The site on this target, a ribbon-helix-helix antitoxin protein from Peptoniphilaceae, mixes two kinds of chemistry. Its helices present methionine, leucine, isoleucine and phenylalanine side chains among charged residues of both signs. A binder has to cover the greasy surface without burying those charges unpaired. Here the binder is a nanobody, and each mutant is compared with the parent sequence, meaning the best design so far. All structures are computer models of the complex, and the binding outcomes are predicted from them, not measured.

Target sequence: MDKEKTIDIIAKDMSISKEDAQRMYENIGSFSDILKKAVVGYFNGERKNYSYKGVSIKDIMEKENASYLNAIFSMDLLMKNPEILQFYDKFTFKKDRVIGKND

Starting nanobody: DVQLVESGGGLVQPGGSLRLSCAASGDSFSNLHFGWYRQAPGKQRELVATIRFFGFSLYADSVKGRFTISRDNAKNTVYLQMNSLRPEDTAVYYCNAIRDNRNGVTERYWGQGTLVTVSS

Backbone model:
């Protein structure tokens, strides 16, 4: 029952099919502990601004024009594919790191 | 298992336009996240644009406003529309797909690339 309600909320929040929302629900099992806490908090009415490597949920919401819940899923993708940090950390990484590297 | 084939590269003058295509075949297309990467000779591969399975597109600052990534789930194809091309856009462009629903294991798939040359 809680699974079905969660899938319905994901589908409504992101304006996607229940089939797609079910695939997203299944991905929660692979989330880091911090992101699992973010999901639990969301369903309890919390909106804590967790961060990963300087990129916060709020940063993702603004950059992608995404809901808090959608941004949690985006942060999971970011954690699993850290090259995407380039889009959020561009002003610090590209300018500072390129100058200081050995080629 | 997913196979990606890029096409649409070529020689174009500065200020011109190209549209790259990435045809995907194999397992389900709709649960994949896609990206376009590029690599100029002697340089590190860089991420140019991404499009999420259910969400929005992101762009490197160097291409924002000039490039548009899109996907057509009915045709199993991802596109990169490149406008106002500059010589610094010259590179081999690679399509990449990511499947992220295997208990924390991310699967990555790469195409063979398509060459874009921007030159007078």
């Amino acid at each position: 029952m809680d699974k079905e309600k969660t899938i319905d909320i994901i589908a409504k929040d992101m304006s996607i099919s229940k089939e797609d929302a079910q695939r997203m629900y299944e991905n929660i099992g692979s989330f880091s502990d911090i992101l699992k806490k973010a999901v639990v908090g969301y369903f309890n009415g919390e909106r804590k601004n967790y961060s990963y490597k300087g990129v916060s949920i709020k940063d993702i919401m603004e950059k992608e024009n995404a809901s808090y819940l959608n941004a949690i899923f985006s942060m999971d993708l970011l954690m699993k594919n850290p090259e995407i940090l380039q889009f959020y950390d561009k002003f610090t990484f590209k300018k500072d790191r390129v100058i200081g590297k050995n080629d | 298992d997913v196979q990606l084939v890029e096409s649409g590269g070529g020689l174009v003058q500065p200020g011109g336009s190209l549209r790259l295509s990435c045809a995907a075949s194999g397992d389900s297309f709709s649960n994949l996240h896609f990206g376009w990467y590029r690599q100029a000779p002697g340089k590190q591969r860089e991420l140019v644009a991404t499009i999420r399975f259910f969400g929005f597109s992101l762009y490197a600052d160097s291409v924002k406003g000039r490039f548009t990534i899109s996907r057509d789930n009915a045709k199993n194809t991802v596109y990169l529309q490149m406008n106002s091309l500059r010589p610094e856009d010259t590179a081999v462009y690679y399509c990449n797909a990511i499947r992220d629903n295997r208990n924390g294991v991310t699967e990555r798939y790469w195409g063979q690339g398509t060459l874009v040359t921007v030159s007078s």

Numbering runs sequentially along each chain and follows no antibody scheme. In the starting model, the nanobody's CDR2 stretches from target Met14 to Phe87, its framework rests against target Glu83, Ile84 and Phe87, and CDR3 lies beside target Asn81.

## Mutant 1: R108K

Binder Arg108, in CDR3, hydrogen-bonds to target Asn81 and forms a salt bridge with Glu83. With lysine, the predicted effect is neutral, so the parent sequence stays. Lys108 keeps the salt bridge and drops the hydrogen bond, which suggests that bond contributes little.

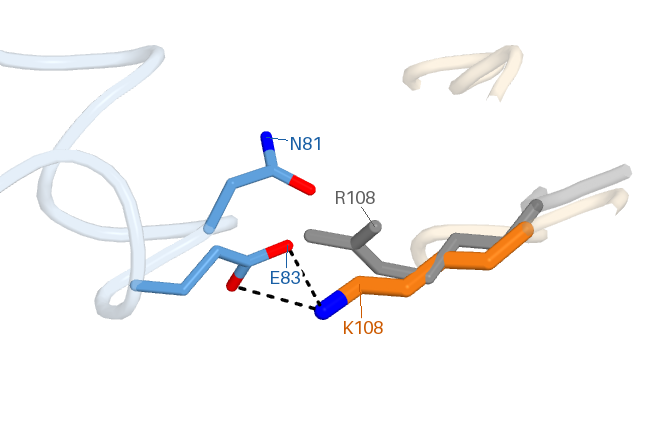
R108K, with the old side chain in gray, the new one in orange, and target Asn81 and Glu83 in blue. Each close-up shows one of several predicted models, with close polar atoms joined by dashes; the text goes by what most predictions agree on, which may be fewer bonds.

## Mutant 2: S30K/R52K/F54V/R108E

Binder Ser30, in CDR1, hydrogen-bonds to target Arg23. In CDR2, Arg52 pairs with target Glu64 and contacts Asn70, Ser74 and Leu77, while Phe54 lies against target Met14, Met24 and Asn70. Replacing these three and Arg108 has a neutral predicted effect, and nothing is kept.

Lys30 finds target Glu19 but sits near the positive Arg23, and Lys52 preserves the bridge to target Glu64. Val54 touches both target methionines and Ile16, while Glu108 has no stable partner. Gains and losses may cancel.

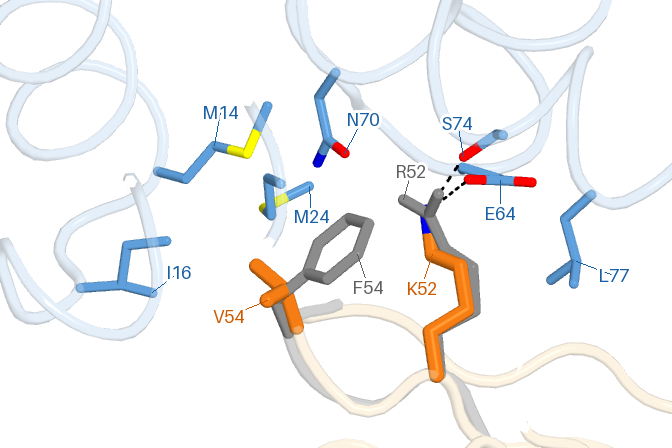
R52K and F54V among target Met14, Ile16, Met24, Glu64, Asn70, Ser74 and Leu77.

## Mutant 3: T106L

Thr106, in CDR3, only grazes target Lys80 and Asn81. The predicted effect of leucine is positive, and it enters the parent sequence. Leu106 settles against target Leu77, Lys80 and Asn81. Covering more nonpolar surface, probably including the lysine's hydrocarbon stem, seems to outweigh the accompanying loss of binder Arg108's salt bridge.

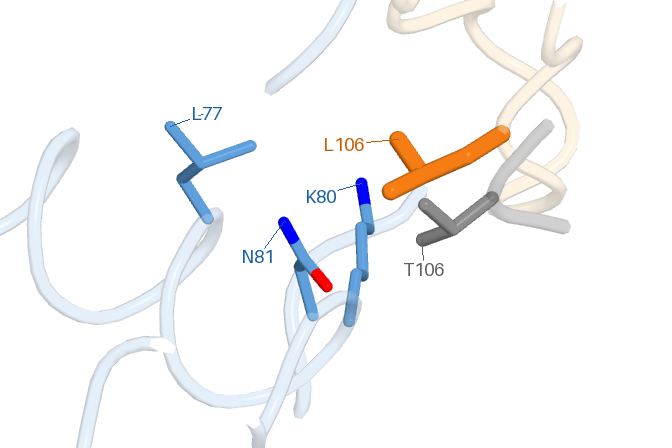
T106L beside target Leu77, Lys80 and Asn81.

## Mutant 4: I98Y

Binder Ile98, also in CDR3, is now in marginal contact with target Asn81. Tyrosine has a positive predicted effect and is carried forward.

Tyr98 merely brushes target Leu77, Asn81 and Ile84, so its own contacts hardly explain the gain. The benefit may be indirect, through CDR2. Binder Phe53 reaches target Ile16, and binder Phe54 takes over target Ser74 and Leu77 from binder Arg52, which also loses its hydrogen bond to target Asn70.

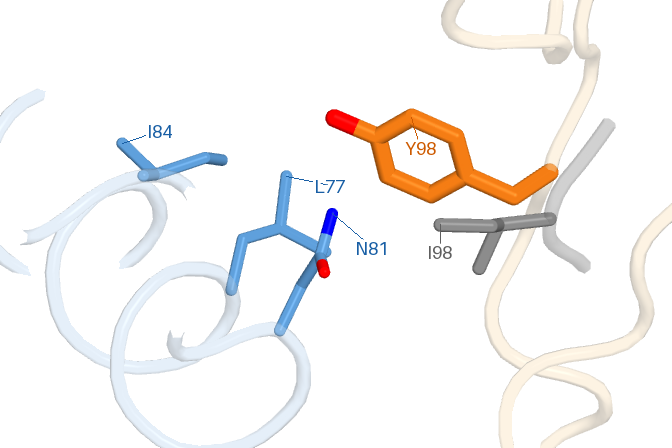
I98Y with target Leu77, Asn81 and Ile84.

## Mutant 5: D100E

Asp100, in CDR3, forms a salt bridge with target Lys80 and a backbone hydrogen bond with Arg23, touches Asn27, and lies near the negative Asp76. Lengthening it by one methylene is predicted to be neutral, and aspartate stays. Glu100 keeps the bridge and hydrogen-bonds to target Asn27, but binder Arg102 loses its pairing with target Glu26. This looks like an even trade.

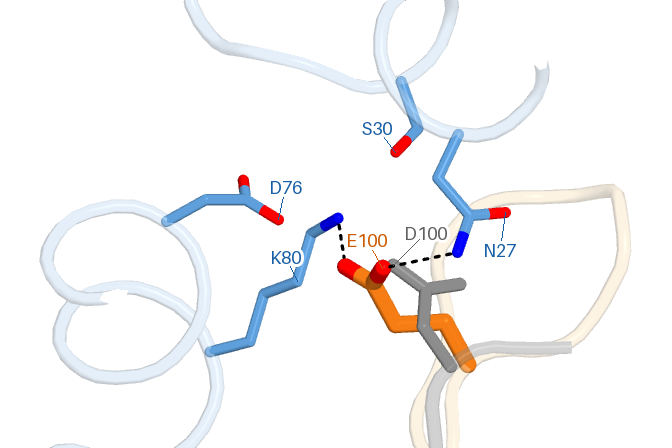
D100E with target Asn27, Ser30, Asp76 and Lys80.

## Mutant 6: S30I/F54L/L58R/D100N

In the parent, binder Ser30 hydrogen-bonds to target Asp20, and binder Phe54 covers target Met14, Met24, Phe73, Ser74 and Leu77. Leu58, in CDR2, rests on target Lys63, Glu64 and Phe87, while binder Asp100 pairs with target Lys80. The predicted effect is strongly negative, and the set is discarded.

The modeled placement is too uncertain to read contacts from. An arginine beside target Lys63 and the loss of the charge at binder position 100 are plausible costs, but neither is isolated.

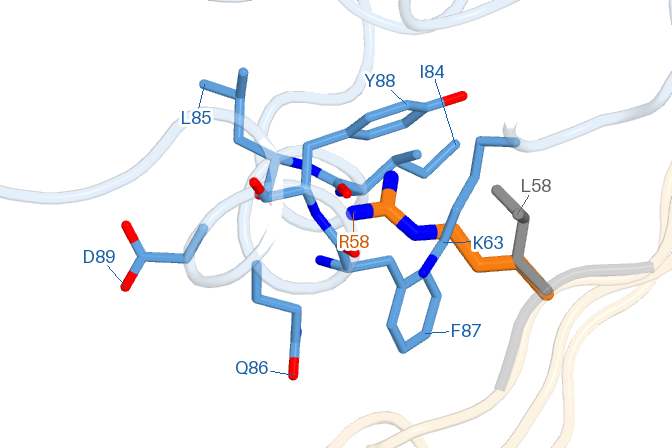
L58R laid onto the parent's pose, with target residues including Lys63, Ile84, Phe87 and Tyr88.

## Mutant 7: R52F

Binder Arg52 now has just its salt bridge to target Glu64. For phenylalanine the predicted effect is negative, so the parent is unchanged. The ring lies against target Ser74, Leu77 and Ile84, but the bridge is gone, binder Phe54 leaves target Ser74, and binder Ser30 releases target Asp20. In this background, the new packing apparently does not repay those losses.

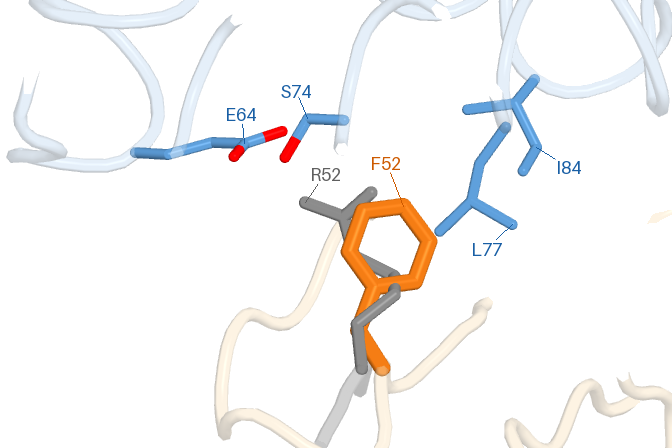
R52F with target Glu64, Ser74, Leu77 and Ile84.

## Mutant 8: S30T/G55K/L58I/Y98I

Binder Ser30 bonds to target Asp20, and Gly55 in CDR2 skims target Asn70. Binder Leu58 sits on target Lys63, Glu64 and Phe87, and binder Tyr98 lightly touches target Leu77, Asn81 and Ile84. Together the mutations have a large negative predicted effect and are dropped.

Thr30 and Lys55 hydrogen-bond to target Arg23 and the Met14 backbone respectively, and Ile58 keeps leucine's partners. However, binder Phe54 loses both target methionines. Removing Tyr98 may help unseat CDR2, though the new lysine next to Phe54 could also be responsible.

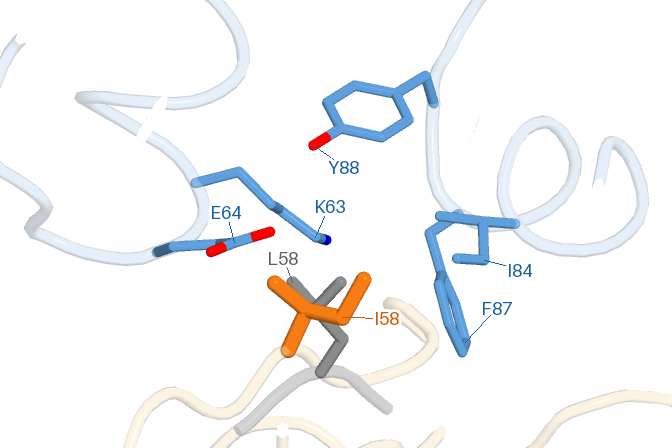
L58I with target Lys63, Glu64, Ile84, Phe87 and Tyr88.

## Mutant 9: N31Q/R52F/F54W/F56T

Asn31, in CDR1, leans on target Arg23. In CDR2, Arg52 pairs with target Glu64, Phe54 occupies the methionine-rich patch, and Phe56 lies over target Glu64 and Asn65. The predicted effect is strongly positive, and all four mutations join the parent sequence.

Gln31 adds a hydrogen bond to target Asp20 as binder Ser30 gives one up. Trp54 covers the same five target residues with a larger ring, Phe52 meets target Leu77 and Ile84, and Thr56 still touches target Glu64. Binder Leu47 and Thr50 also close in on target Ile84. A more continuous hydrophobic interface is a likely explanation. R52F alone is unfavorable, so its companions either change its value or outweigh its cost.

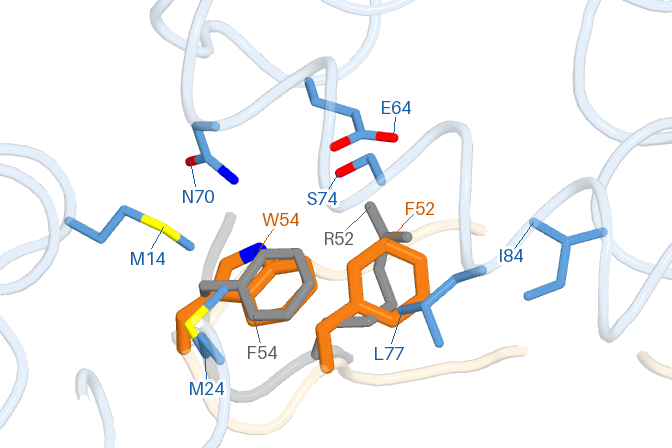
F54W and R52F among target Met14, Met24, Glu64, Asn70, Ser74, Leu77 and Ile84.

## Mutant 10: D100E

In the new parent, binder Asp100 retains its earlier partners and also hydrogen-bonds to target Ser30. The predicted effect of glutamate is again neutral, and it is not adopted. Glu100 holds target Lys80 and Asn27, while binder Arg102 loses target Glu26 and binder Leu106 slips off target Lys80. Extra reach seems to offer no net benefit.

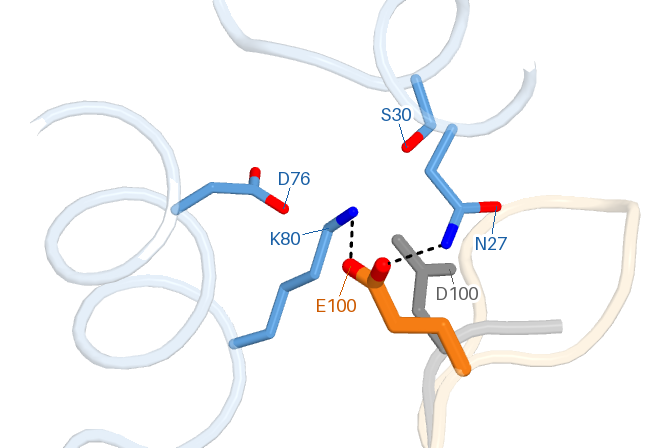
D100E beside target Asn27, Ser30, Asp76 and Lys80.

## Mutant 11: W54F/S57A/Y98I/R108H

Binder Trp54 covers the methionine-rich patch, and Ser57 in CDR2 has no lasting target contact. In CDR3, Tyr98 makes its light contacts and Arg108 bonds to target Asn81. This combination is predicted to have a strongly negative effect, and the parent stands.

Phe54 still reaches the patch, Ala57 has no steady partner, and Ile98 and His108 only graze target Asn81. Binder Leu47 and Thr50 lose target Ile84, and binder Gln31 loses its hydrogen bond. Shrinking positions 54 and 98 is the likeliest cause, although their shares cannot be separated.

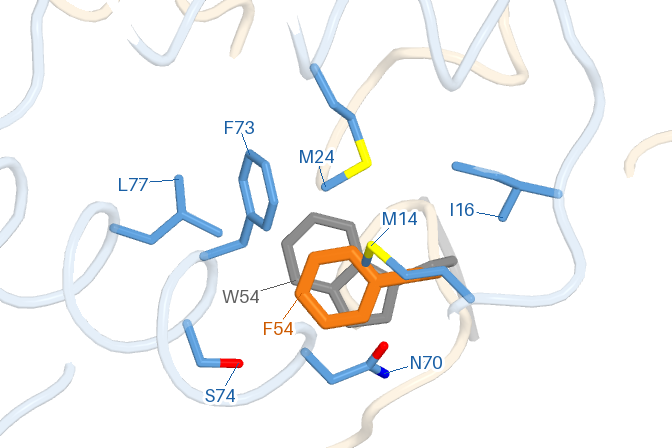
W54F with target Met14, Ile16, Met24, Asn70, Phe73, Ser74 and Leu77.

## Mutant 12: N103L

Asn103, in CDR3, scarcely reaches target Ser30. Leucine makes no appreciable predicted difference and is not kept. Its contact is just as faint, so it probably has little surface to bury.

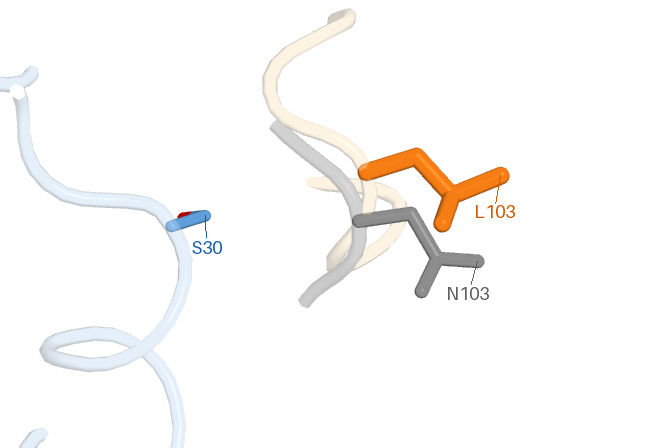
N103L near target Ser30.

## Mutant 13: R99Y/D100G/L106F/R108S

All four positions are in CDR3. Arg99 sits near the like-charged target Arg23, and Asp100 makes polar contacts with target Arg23, Ser30 and Lys80. Binder Leu106 rests on target Lys80 and Asn81, and binder Arg108 bonds to the latter. Here the predicted effect is negative, and none is retained.

Tyr99 and Gly100 make only glancing contacts, Phe106 holds just target Asn81, and Ser108 has no stable partner. Losing the aspartate's network, along with glycine's added flexibility, plausibly costs more than relieving the repulsion gains.

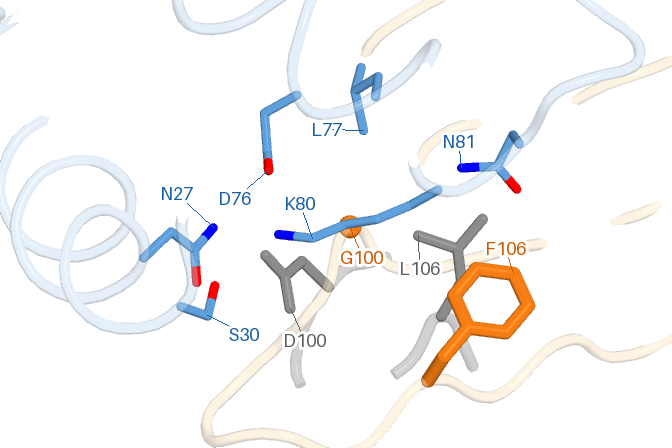
D100G and L106F with target Asn27, Ser30, Asp76, Leu77, Lys80 and Asn81.

## Mutant 14: Y59L/Y98F/L106M/R108Y

Tyr59, in CDR2, brushes target Phe87, while binder Tyr98, Leu106 and Arg108 surround target Asn81. The predicted effect comes out neutral, leaving the parent as it is. Leu59 remains peripheral, Phe98 contacts target Asn81 and Ile84, Met106 lies along target Lys80, and Tyr108 preserves the hydrogen bond. This suggests that the ring at position 98 matters more than its hydroxyl.

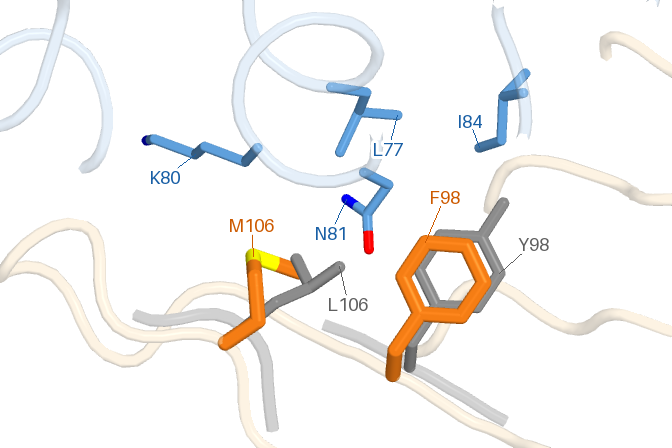
L106M and Y98F with target Leu77, Lys80, Asn81 and Ile84.

## Mutant 15: N103Y

Binder Asn103, at the fringe of the interface by target Ser30, is exchanged for an aromatic residue. The predicted effect is negligible, and asparagine stays. Even tyrosine hardly touches that serine, consistent with a position facing mostly solvent.

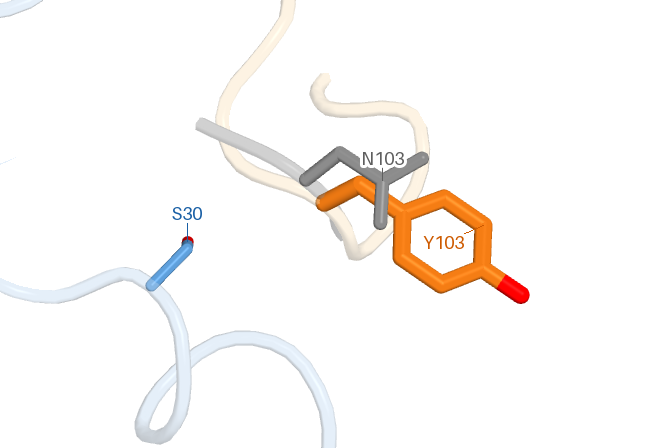
N103Y near target Ser30.

## Mutant 16: F52Y/W54P/Y59D/L106E

Binder Phe52 contacts target Leu77 and Ile84, and binder Trp54 covers the methionine-rich patch. Binder Tyr59 skims target Phe87, and binder Leu106 lies on target Lys80 and Asn81. The predicted effect is negative by a wide margin, and the mutations are rejected.

No reliable binding geometry emerges, so any explanation rests on general chemistry. Proline removes the large ring and may distort CDR2, while the other mutations add polarity near nonpolar surface.

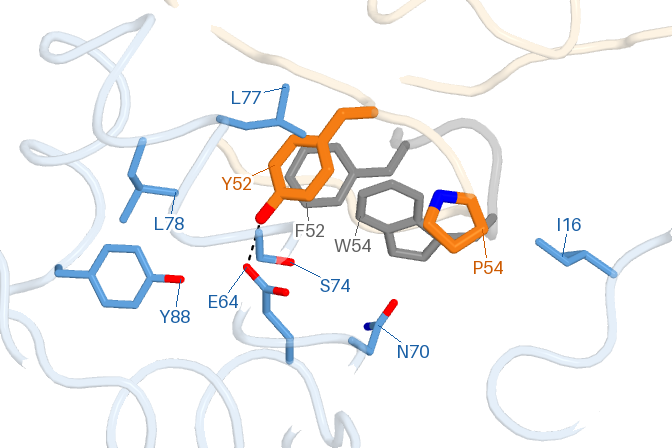
W54P and F52Y with target Ile16, Glu64, Asn70, Ser74, Leu77, Leu78 and Tyr88.

## What the target wants from a binder

The best design is mutant 9, which carries N31Q/R52F/F54W/F56T/I98Y/T106L and is predicted to be far better than the starting nanobody.

Final sequence: DVQLVESGGGLVQPGGSLRLSCAASGDSFSQLHFGWYRQAPGKQRELVATIFFWGTSLYADSVKGRFTISRDNAKNTVYLQMNSLRPEDTAVYYCNAYRDNRNGVLERYWGQGTLVTVSS

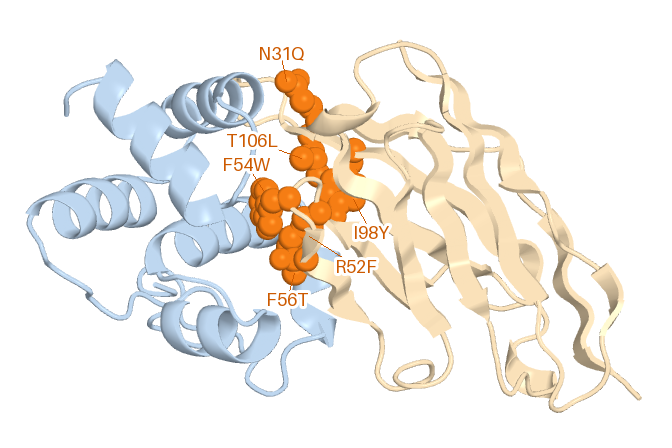
The final complex, with the target in pale blue, the binder in pale orange, and side chains that differ from the start as orange spheres.

The predictions favor an aromatic CDR2 over the target's hydrophobic surface. Binder Trp54 covers target Met14, Met24, Phe73 and Leu77, flanked by binder Phe53 on target Ile16 and binder Phe52 on target Leu77 and Ile84. Treat the binder's Trp54, Phe52, Gln31 and Thr56 as a set, since their benefit appears only together. Binder Leu47 and Leu58 extend the nonpolar contact to target Phe87.

In CDR3, the clearest evidence supports an aromatic ring at 98 and a sizable aliphatic side chain at 106, since tyrosine and leucine each help as single mutations. Either acidic residue suits position 100, opposite target Lys80. Position 103 is indifferent to the replacements tried, and 108 tolerates several.

The models argue against returning to isoleucine at 98 or introducing Phe52 alone. Proline at 54, arginine at 58, glutamate at 106 and loss of the acid at 100 also deserve caution, although each appears only within an unfavorable combination.